The target is a bacterial Ig domain-containing protein.

Target sequence: MARFPTLGPGDKVRDKHLPDRLTEESLDSSYAPVSRAAKNPDEIAVGAITRSANGAATGFSVVWDDGATGVFVGTESTTTPGAIDSYTVTHVLGGVTTTYTQPALTRNASGAVTARPAMTVS

Starting nanobody, numbered sequentially along its chain: DVQLVESGGGLVQPGGSLRLSCAASESIVSTYNMAWYRQGPGEQRELVAVITIGDTTFYADSVKGRFTISRDNAKNMVYLLMSNLRPEDTAVYYCNRFRREPWGQGTQVTVSS

A model of the two together, with the target as the first chain:
Amino acid sequence: MARFPTLGPGDKVRDKHLPDRLTEESLDSSYAPVSRAAKNPDEIAVGAITRSANGAATGFSVVWDDGATGVFVGTESTTTPGAIDSYTVTHVLGGVTTTYTQPALTRNASGAVTARPAMTVS
Amino acid sequence: DVQLVESGGGLVQPGGSLRLSCAASESIVSTYNMAWYRQGPGEQRELVAVITIGDTTFYADSVKGRFTISRDNAKNMVYLLMSNLRPEDTAVYYCNRFRREPWGQGTQVTVSS
Repeated sequence: MARFPTLGPGDKVRDKHLPDRLTEESLDSSYAPVSRAAKNPDEIAVGAITRSANGAATGFSVVWDDGATGVFVGTESTTTPGAIDSYTVTHVLGGVTTTYTQPALTRNASGAVTARPAMTVS
Repeated sequence: DVQLVESGGGLVQPGGSLRLSCAASESIVSTYNMAWYRQGPGEQRELVAVITIGDTTFYADSVKGRFTISRDNAKNMVYLLMSNLRPEDTAVYYCNRFRREPWGQGTQVTVSS
């Protein structure tokens, strides 16, 4: 399964995976998978990944479980080359586009993430 | 229970064509994104093609322009038309709902002179 393409599991900019995956039986899959997928867009990536010179994944297409399609666009950090500071991912279904935006992360001097602003929906 | 039966594999020369079929046991083809995956010897299973509920298609770069995914909702079938086959396309091919378990047995495609 494709992961957020900047770095693989265990790299320091990928802080953690969800440690306990909830089963479909315990959650309303229509809401939880869309919200979780927007926070982890690499899980739904399809096709080619556009990368910056530093290897940051700046673009790819996505397919959502409900059949929507979309595009991920990532903005590379100016202070931590190879890292993505912010992104949008779109959900297009029936001609209606919803945009999920991860506002820019806050990082310390070593490049480690110290805050993740709440995702916005438009 | 979802069951998936892949067929249509075989031995083919480089440059040849094959059409793979996938029969699903339930009416899942119209309600899920469907995909073909493949697994070569000693390799991890990789995504080959996706067709969404809305008939939008996506392909791995290695097969784009050569492979075509399609489906027939009335027959609950998914297809993979493979053209201009290369030795590196040799693999067991699986169909499934995109990102879902379980897996069928797959169908072997061998491209060899």

Every structure and binding effect described here is computed, and none is measured.

We begin with Arg99→Ile in the binder's CDR3. The arginine lies against the target's Glu43, forming a salt bridge and a hydrogen bond to its backbone. The swap is predicted to be very harmful, and the model finds no reliable pose. Isoleucine has neither the charge nor the side-chain donors for those bonds, which probably explains the loss. The starting design remains our template, the best design so far.

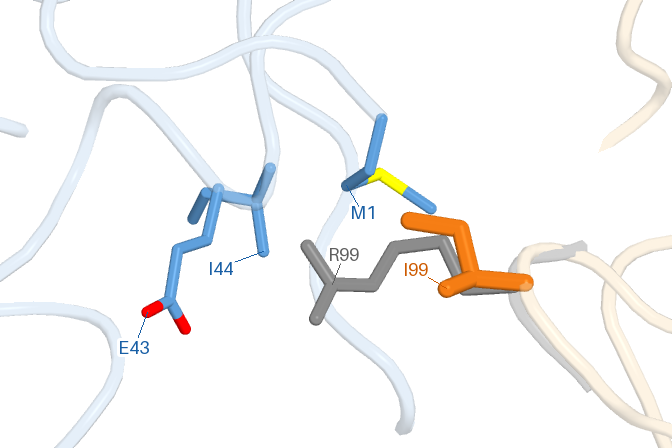
Arg99→Ile overlaid on the earlier pose near the target's Met1, Glu43 and Ile44, with the old side chain gray, the new one orange and target residues blue. Only one of the repeated predictions is pictured each time, with dashes for its possible hydrogen bonds; the discussion ignores those that don't recur across predictions.

Round two tries Glu101→Lys, also in CDR3, where the glutamate has no steady contact with the target. The modelled interaction gets much stronger. The lysine only grazes the target's Glu24 and Ser29, while the pose shifts and the binder's Arg99 stops packing against Glu43. Such light contacts hardly explain the gain, but a positive charge plausibly suits this acidic neighborhood better than a negative one. Lys101 joins the template.

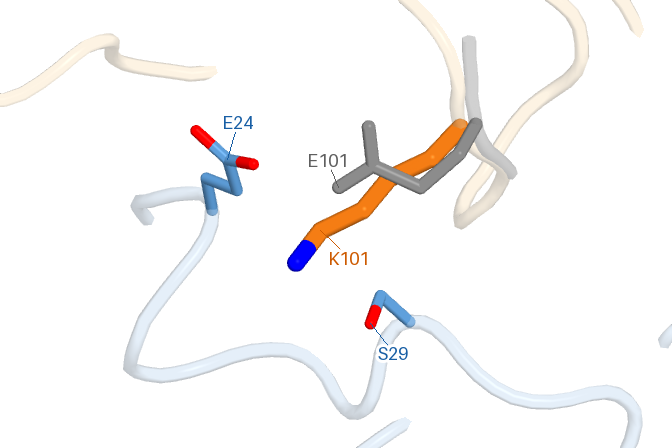
Glu101→Lys beside the target's Glu24 and Ser29, with the old binder overlaid on the new pose.

Round three pairs Thr52→Ser with Tyr59→Pro in CDR2. The threonine packs against the target's Val63, and the tyrosine brushes Gly47 and Ala48. Together the swaps are predicted to be helpful. Ser52 lightly touches Val63, Gly67 and Thr69, and Pro59 keeps the tyrosine's faint contacts. Elsewhere, the binder's Phe98 gains the target's Ile44, and its Thr56 eases off Thr69. Smaller side chains may let the binder settle differently, though we cannot credit either swap alone. Both are carried forward.

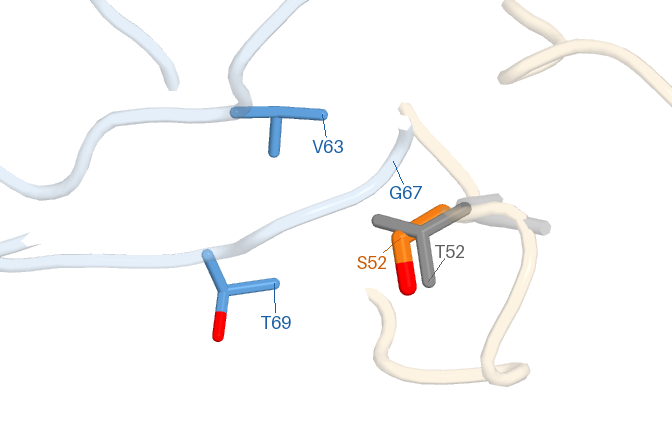
Thr52→Ser with the target's Val63, Gly67 and Thr69.

Round four combines Tyr32→His in CDR1 with Ile53→Met and Thr56→Ser in CDR2. Tyr32 has no steady partner, Ile53 rests on the target's Gly67, and Thr56 skims Thr69. This variant is more likely to bind, by the model. Met53 reaches both Asp66 and Gly67, the pose shifts, and the binder's Ser52 settles against Val63. His32 and Ser56 add no contacts. The longer, flexible methionine may fit this target loop better, but its contribution is not isolated. All three enter the template.

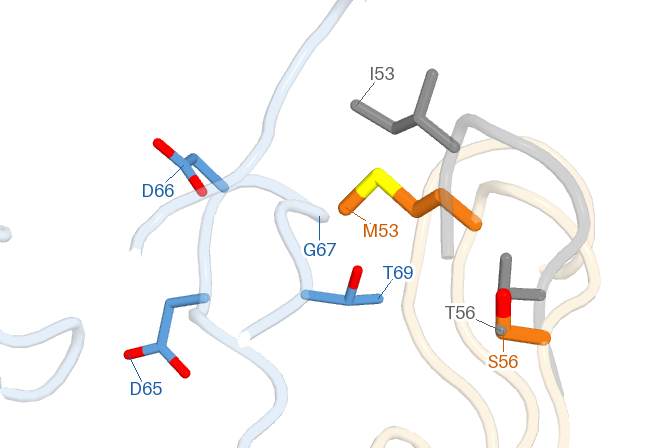
Ile53→Met and Thr56→Ser with the target's Asp65, Asp66, Gly67 and Thr69.

Next comes Phe98→Ile in CDR3, where the ring lies across the target's Ile44, Val46 and Val63. The modelled interaction becomes much weaker. Isoleucine keeps only Val63. The pose also shifts, and the binder's Ser52 and Met53 lose their packing on Val63 and Asp66, respectively. Being hydrophobic seems insufficient here, since the shorter, branched side chain does not span the patch. We keep Phe98.

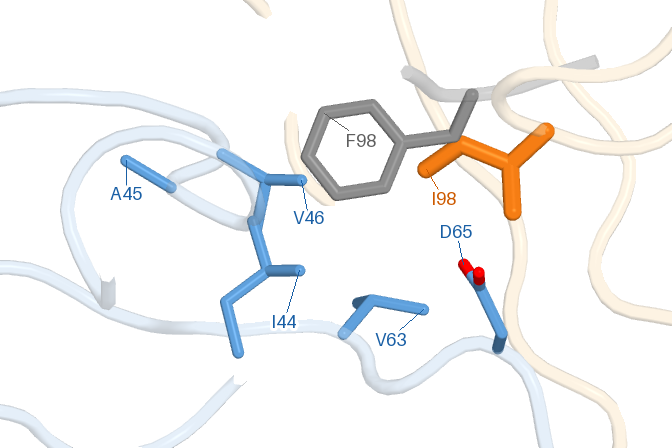
Phe98→Ile with the target's Ile44, Ala45, Val46, Val63 and Asp65.

In round six we have Pro102→Trp, at a CDR3 position with no steady target contact. This is predicted to be harmful. Tryptophan finds no steady partner either, although the pose shifts and the binder's Arg99 gains a salt bridge to the target's Glu43. The contacts do not explain the result; perhaps proline helps shape the loop. The template stays as it is.

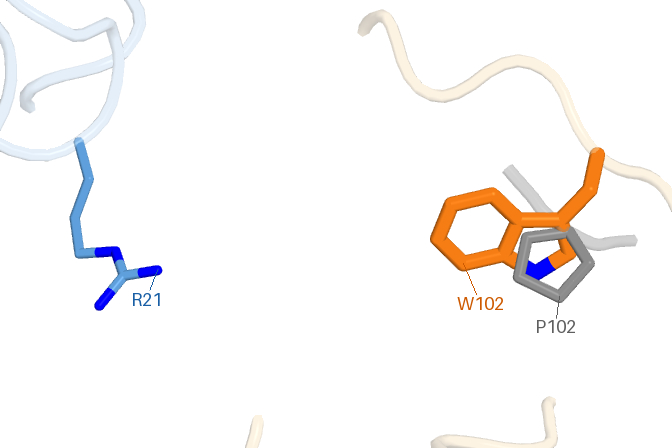
Pro102→Trp near the target's Arg21.

Round seven joins Phe58→Val in CDR2 to Arg100→Tyr in CDR3. Phe58 covers the target's Val46, Ser61, Val63 and Thr69, while Arg100 only brushes Leu27 and Asp65. By the model, the pair is far less likely to bind, and no dependable pose emerges. Valine probably leaves much of the ring's surface uncovered, but the lost positive charge could matter too. Neither swap is kept.

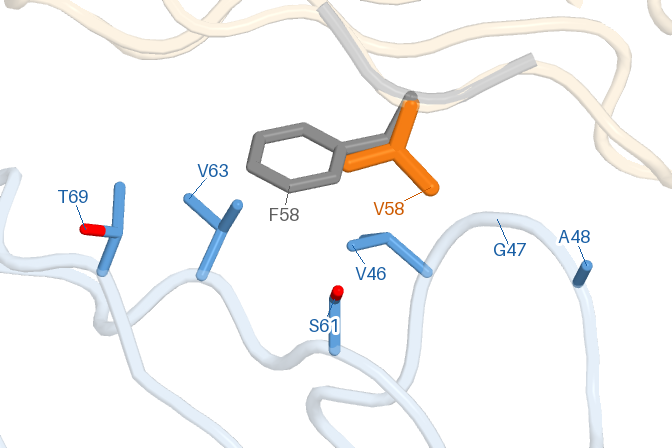
Phe58→Val overlaid on the earlier pose, with the target's Val46, Ser61, Val63 and Thr69.

Now consider Ser52→Ile, at the CDR2 serine that sits against the target's Val63. The prediction is strongly harmful, with no trustworthy placement of the binder. Space is probably tight here: the earlier threonine could be accommodated, but the bulkier isoleucine, which also lacks a hydroxyl, apparently cannot. Ser52 stays.

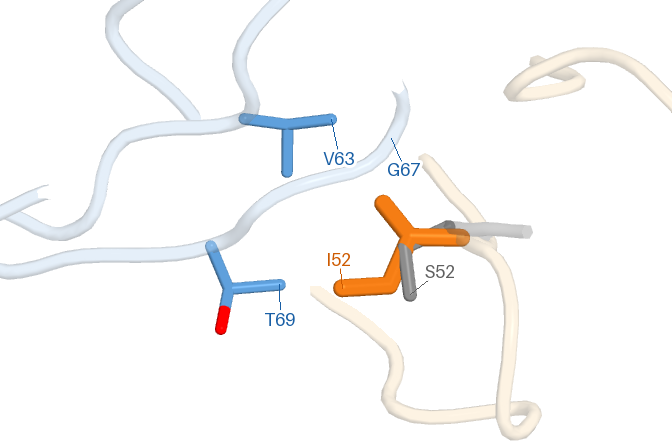
Ser52→Ile overlaid on the earlier pose, with the target's Val63, Gly67 and Thr69.

Round nine is Arg99→Gly. In the current template, this arginine hydrogen-bonds to the backbone of the target's Glu43, packs against Ile44 and forms a salt bridge with Asp65. The modelled interaction weakens sharply, leaving the pose uncertain. Glycine removes the whole side chain and may loosen the loop. Since isoleucine also fared badly, the position seems to need arginine's reach and polar tip, which the template retains.

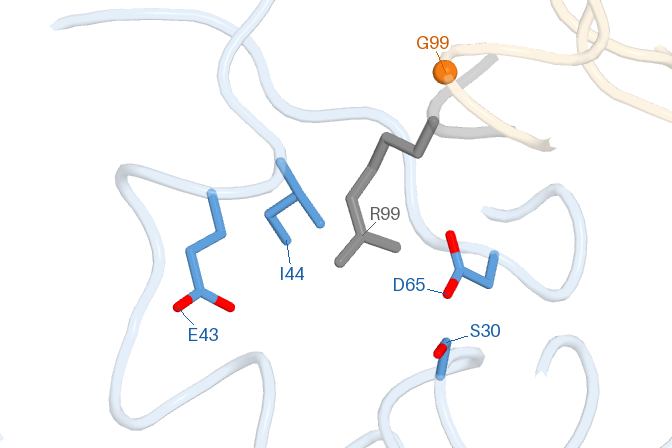
Arg99→Gly overlaid on the earlier pose, with the target's Ser30, Glu43, Ile44 and Asp65.

Round ten tries Pro59→Ile, where the CDR2 proline just touches the target's Gly47 and Ala48. The swap is predicted to do considerable harm. Isoleucine still grazes Gly47, but the binder's Ser52 loses its packing on Val63, and its framework residue Asp61 loses a hydrogen bond to the backbone of Ile49. The effect looks indirect: proline may hold this stretch in a shape that positions its neighbors. We keep it.

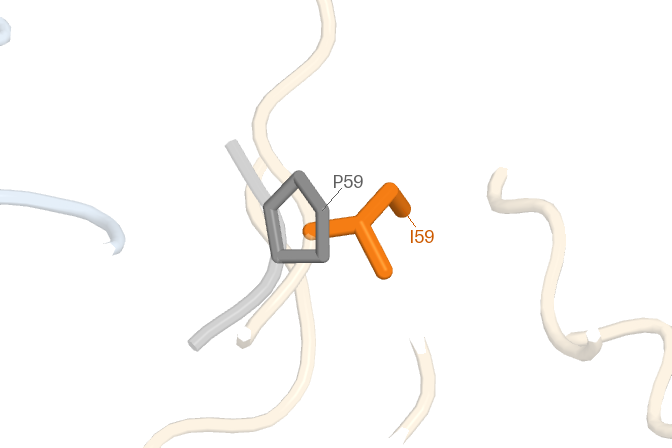
Pro59→Ile, with no target residue near enough to be drawn.

With Phe58→Met, the only change is to the ring covering the target's Val46, Ser61, Val63 and Thr69. The design becomes much less likely to bind, by the model, which cannot place it with confidence. Methionine is hydrophobic and fairly large, so the likely missing ingredient is a flat, rigid face to lay against the target's strands. The template is unchanged.

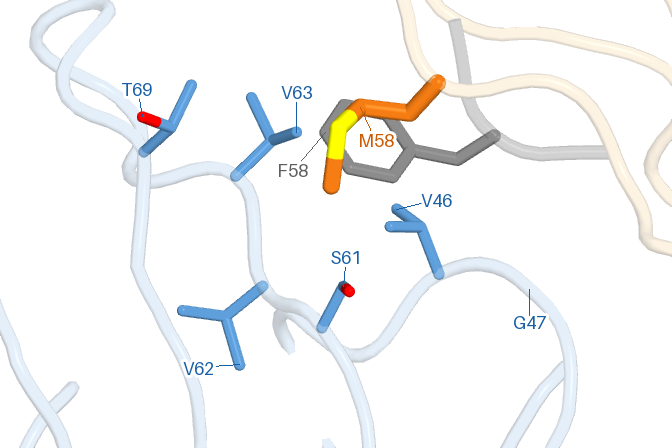
Phe58→Met with the target's Val46, Gly47, Ser61, Val62, Val63 and Thr69.

Round twelve puts Phe58→Trp on that same patch of the target. The modelled interaction is much weaker. Tryptophan preserves the phenylalanine's contacts, yet the binder loses Ser52's packing on Val63 and Asp61's hydrogen bond to Ile49. The larger ring may nudge the surrounding interface out of place, suggesting that size matters as well as aromatic character. Phe58 remains.

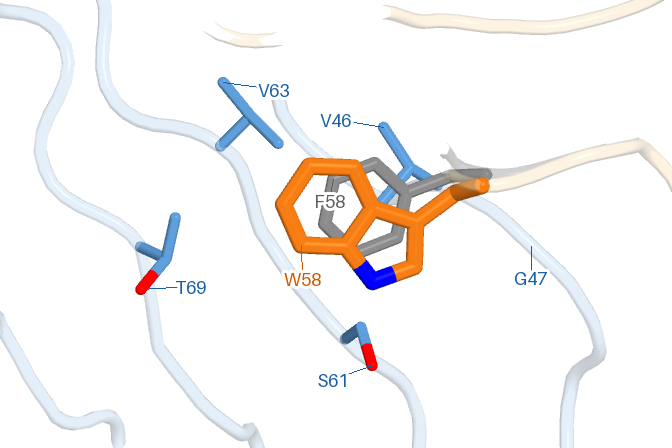
Phe58→Trp with the target's Val46, Gly47, Ser61, Val63 and Thr69.

Round thirteen combines Ser52→Thr and Phe98→Val. Both original residues contact the target's Val63, and Phe98 also covers Ile44 and Val46. The combination is predicted to be very harmful. Val98 keeps only Val63, Thr52 packs on Thr69, and the pose shifts. The binder's Asn33 trades its hydrogen bond to the backbone of Trp64 for one to Gly67, and Arg99 gains one to the backbone of Val63. Meanwhile Met53 leaves Asp66, and Phe58 leaves Val63. Losing the ring at 98 is a plausible cause, given round five, though threonine may contribute. Both swaps are dropped.

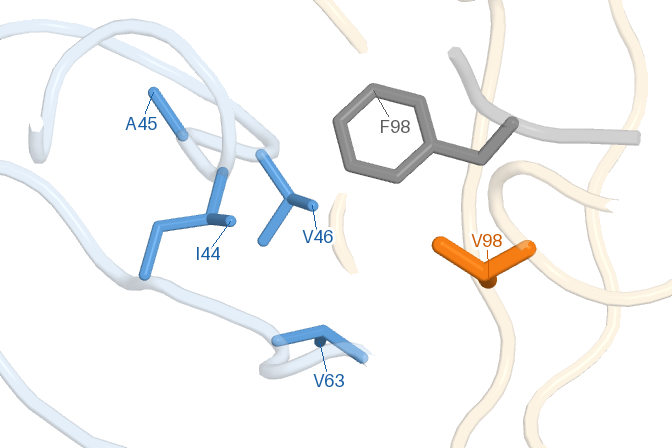
Phe98→Val with the target's Ile44, Ala45, Val46 and Val63.

Round fourteen brings Phe58→Asp, Pro59→Asn and Arg99→Leu. These replace the ring over the target's Val46 and Val63, the proline beside Gly47 and Ala48, and the arginine bonded to Glu43 and Asp65. Predicted binding falls steeply, and no convincing pose appears. Aspartate would put a charge on a largely nonpolar patch, and leucine cannot make arginine's polar bonds. We cannot apportion the loss, and none of the three is kept.

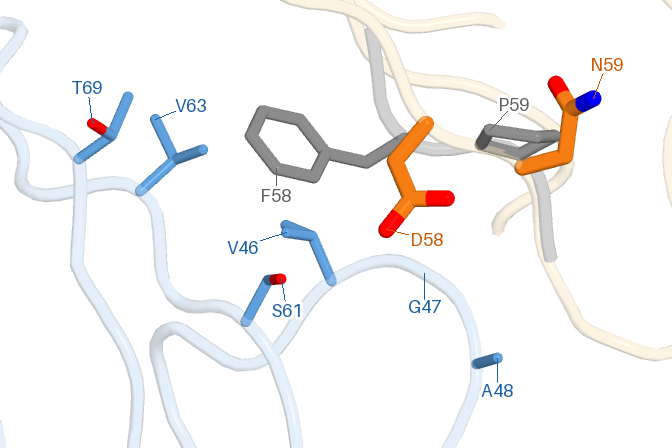
Phe58→Asp and Pro59→Asn overlaid on the earlier pose, with the target's Val46, Gly47, Ala48 and Val63.

Next are Phe98→Leu and Arg100→Met in CDR3. The ring spans the target's Ile44, Val46 and Val63, and the arginine lightly touches Leu27 and Asp65. By the model, this variant is far less likely to bind. Leu98 reaches only Val63, Met100 packs against the target's Tyr31, and the binder's Arg99 moves its hydrogen bond from the backbone of Glu43 to that of Val63. Leucine appears to fall short as isoleucine and valine did, although removing a positive charge may also hurt. We stay with the template.

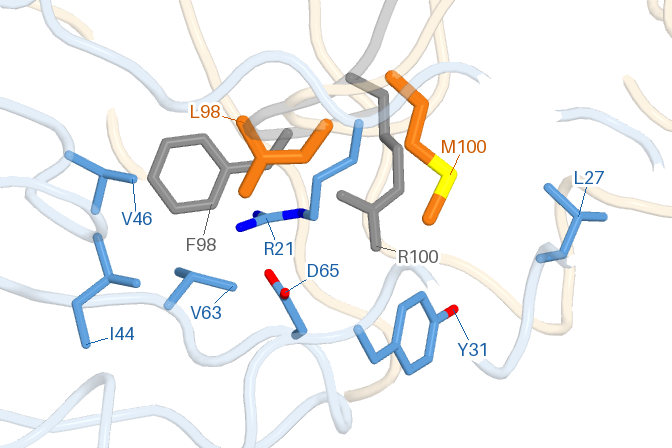
Phe98→Leu and Arg100→Met with the target's Leu27, Tyr31, Ile44, Val46, Val63 and Asp65.

Round sixteen tests Val50→Leu, Phe58→Leu and Pro102→Leu. The binder's Val50, in CDR2, shares the target's Val46 with Phe58, which also covers Ser61, Val63 and Thr69. Pro102 has no steady contact. The modelled interaction gets far weaker, and the binder has no reliable position. Losing the ring at 58 could be enough, though crowding at 50 or a changed CDR3 shape may add to it. These swaps are set aside.

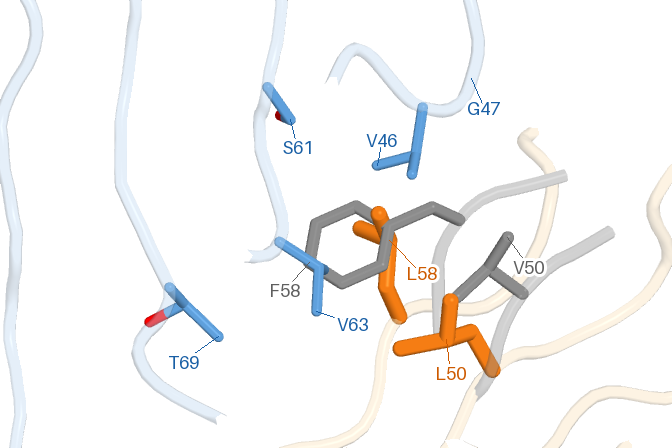
Phe58→Leu and Val50→Leu with the target's Val46, Gly47, Ser61, Val63 and Thr69.

Round seventeen makes Phe58→Val, Pro59→Tyr and Arg100→Tyr. It replaces the ring on the target's Val46, Ser61, Val63 and Thr69, along with the proline grazing Gly47 and Ala48 and the arginine grazing Leu27 and Asp65. The set is predicted to be highly harmful and yields no credible pose. Restoring the original tyrosine at 59 does not rescue the pair from round seven, probably because it cannot stand in for the ring at 58. The template holds.

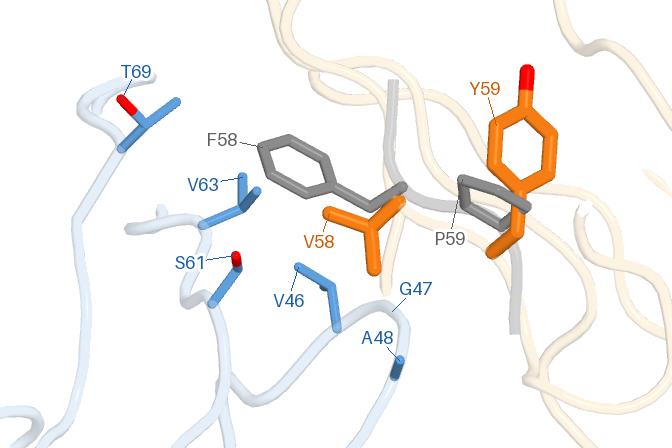
Phe58→Val and Pro59→Tyr overlaid on the earlier pose, with the target's Val46, Gly47, Ala48 and Val63.

The best design overall is the template from round four, carrying Tyr32→His, Thr52→Ser, Ile53→Met, Thr56→Ser, Tyr59→Pro and Glu101→Lys. It is far more likely to bind than the starting nanobody, by the model, and its interface is predicted with confidence.

Final sequence: DVQLVESGGGLVQPGGSLRLSCAASESIVSTHNMAWYRQGPGEQRELVAVISMGDSTFPADSVKGRFTISRDNAKNMVYLLMSNLRPEDTAVYYCNRFRRKPWGQGTQVTVSS

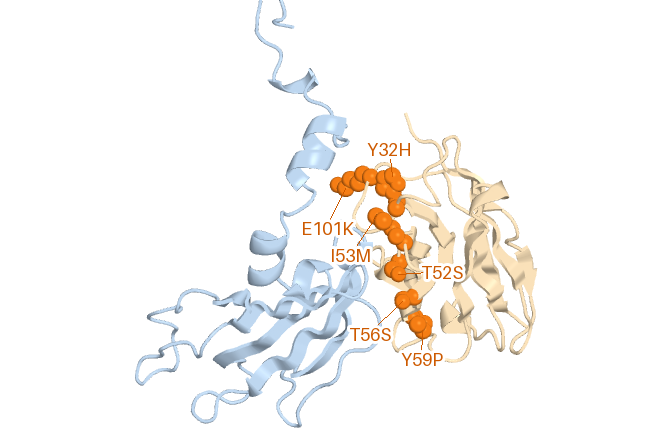
The whole final complex, with the target pale blue, the binder pale orange and side chains that differ from the start as orange spheres.

So what does this target want? The predictions favor close hydrophobic coverage of its Val46 and Val63 by phenylalanines at binder positions 58 and 98, with the binder's Leu47 and Val50 also resting on Val46. They favor arginine at 99, reaching the target's Glu43 backbone and Asp65, and lysine over glutamate at 101, near Glu24. The preferred design also has a small serine at 52, proline at 59 and 102, and methionine at 53, though the methionine is never tested alone. The binder's Asn33 and Asp61 supply hydrogen bonds to the target's backbone at Trp64 and Ile49.

The predictions argue against replacing either phenylalanine with an aliphatic side chain, enlarging the ring at 58, adding bulk at 52 or stripping away the polar tip at 99. Even positions with little direct contact deserve care, because changing them can rearrange the modelled interface around them.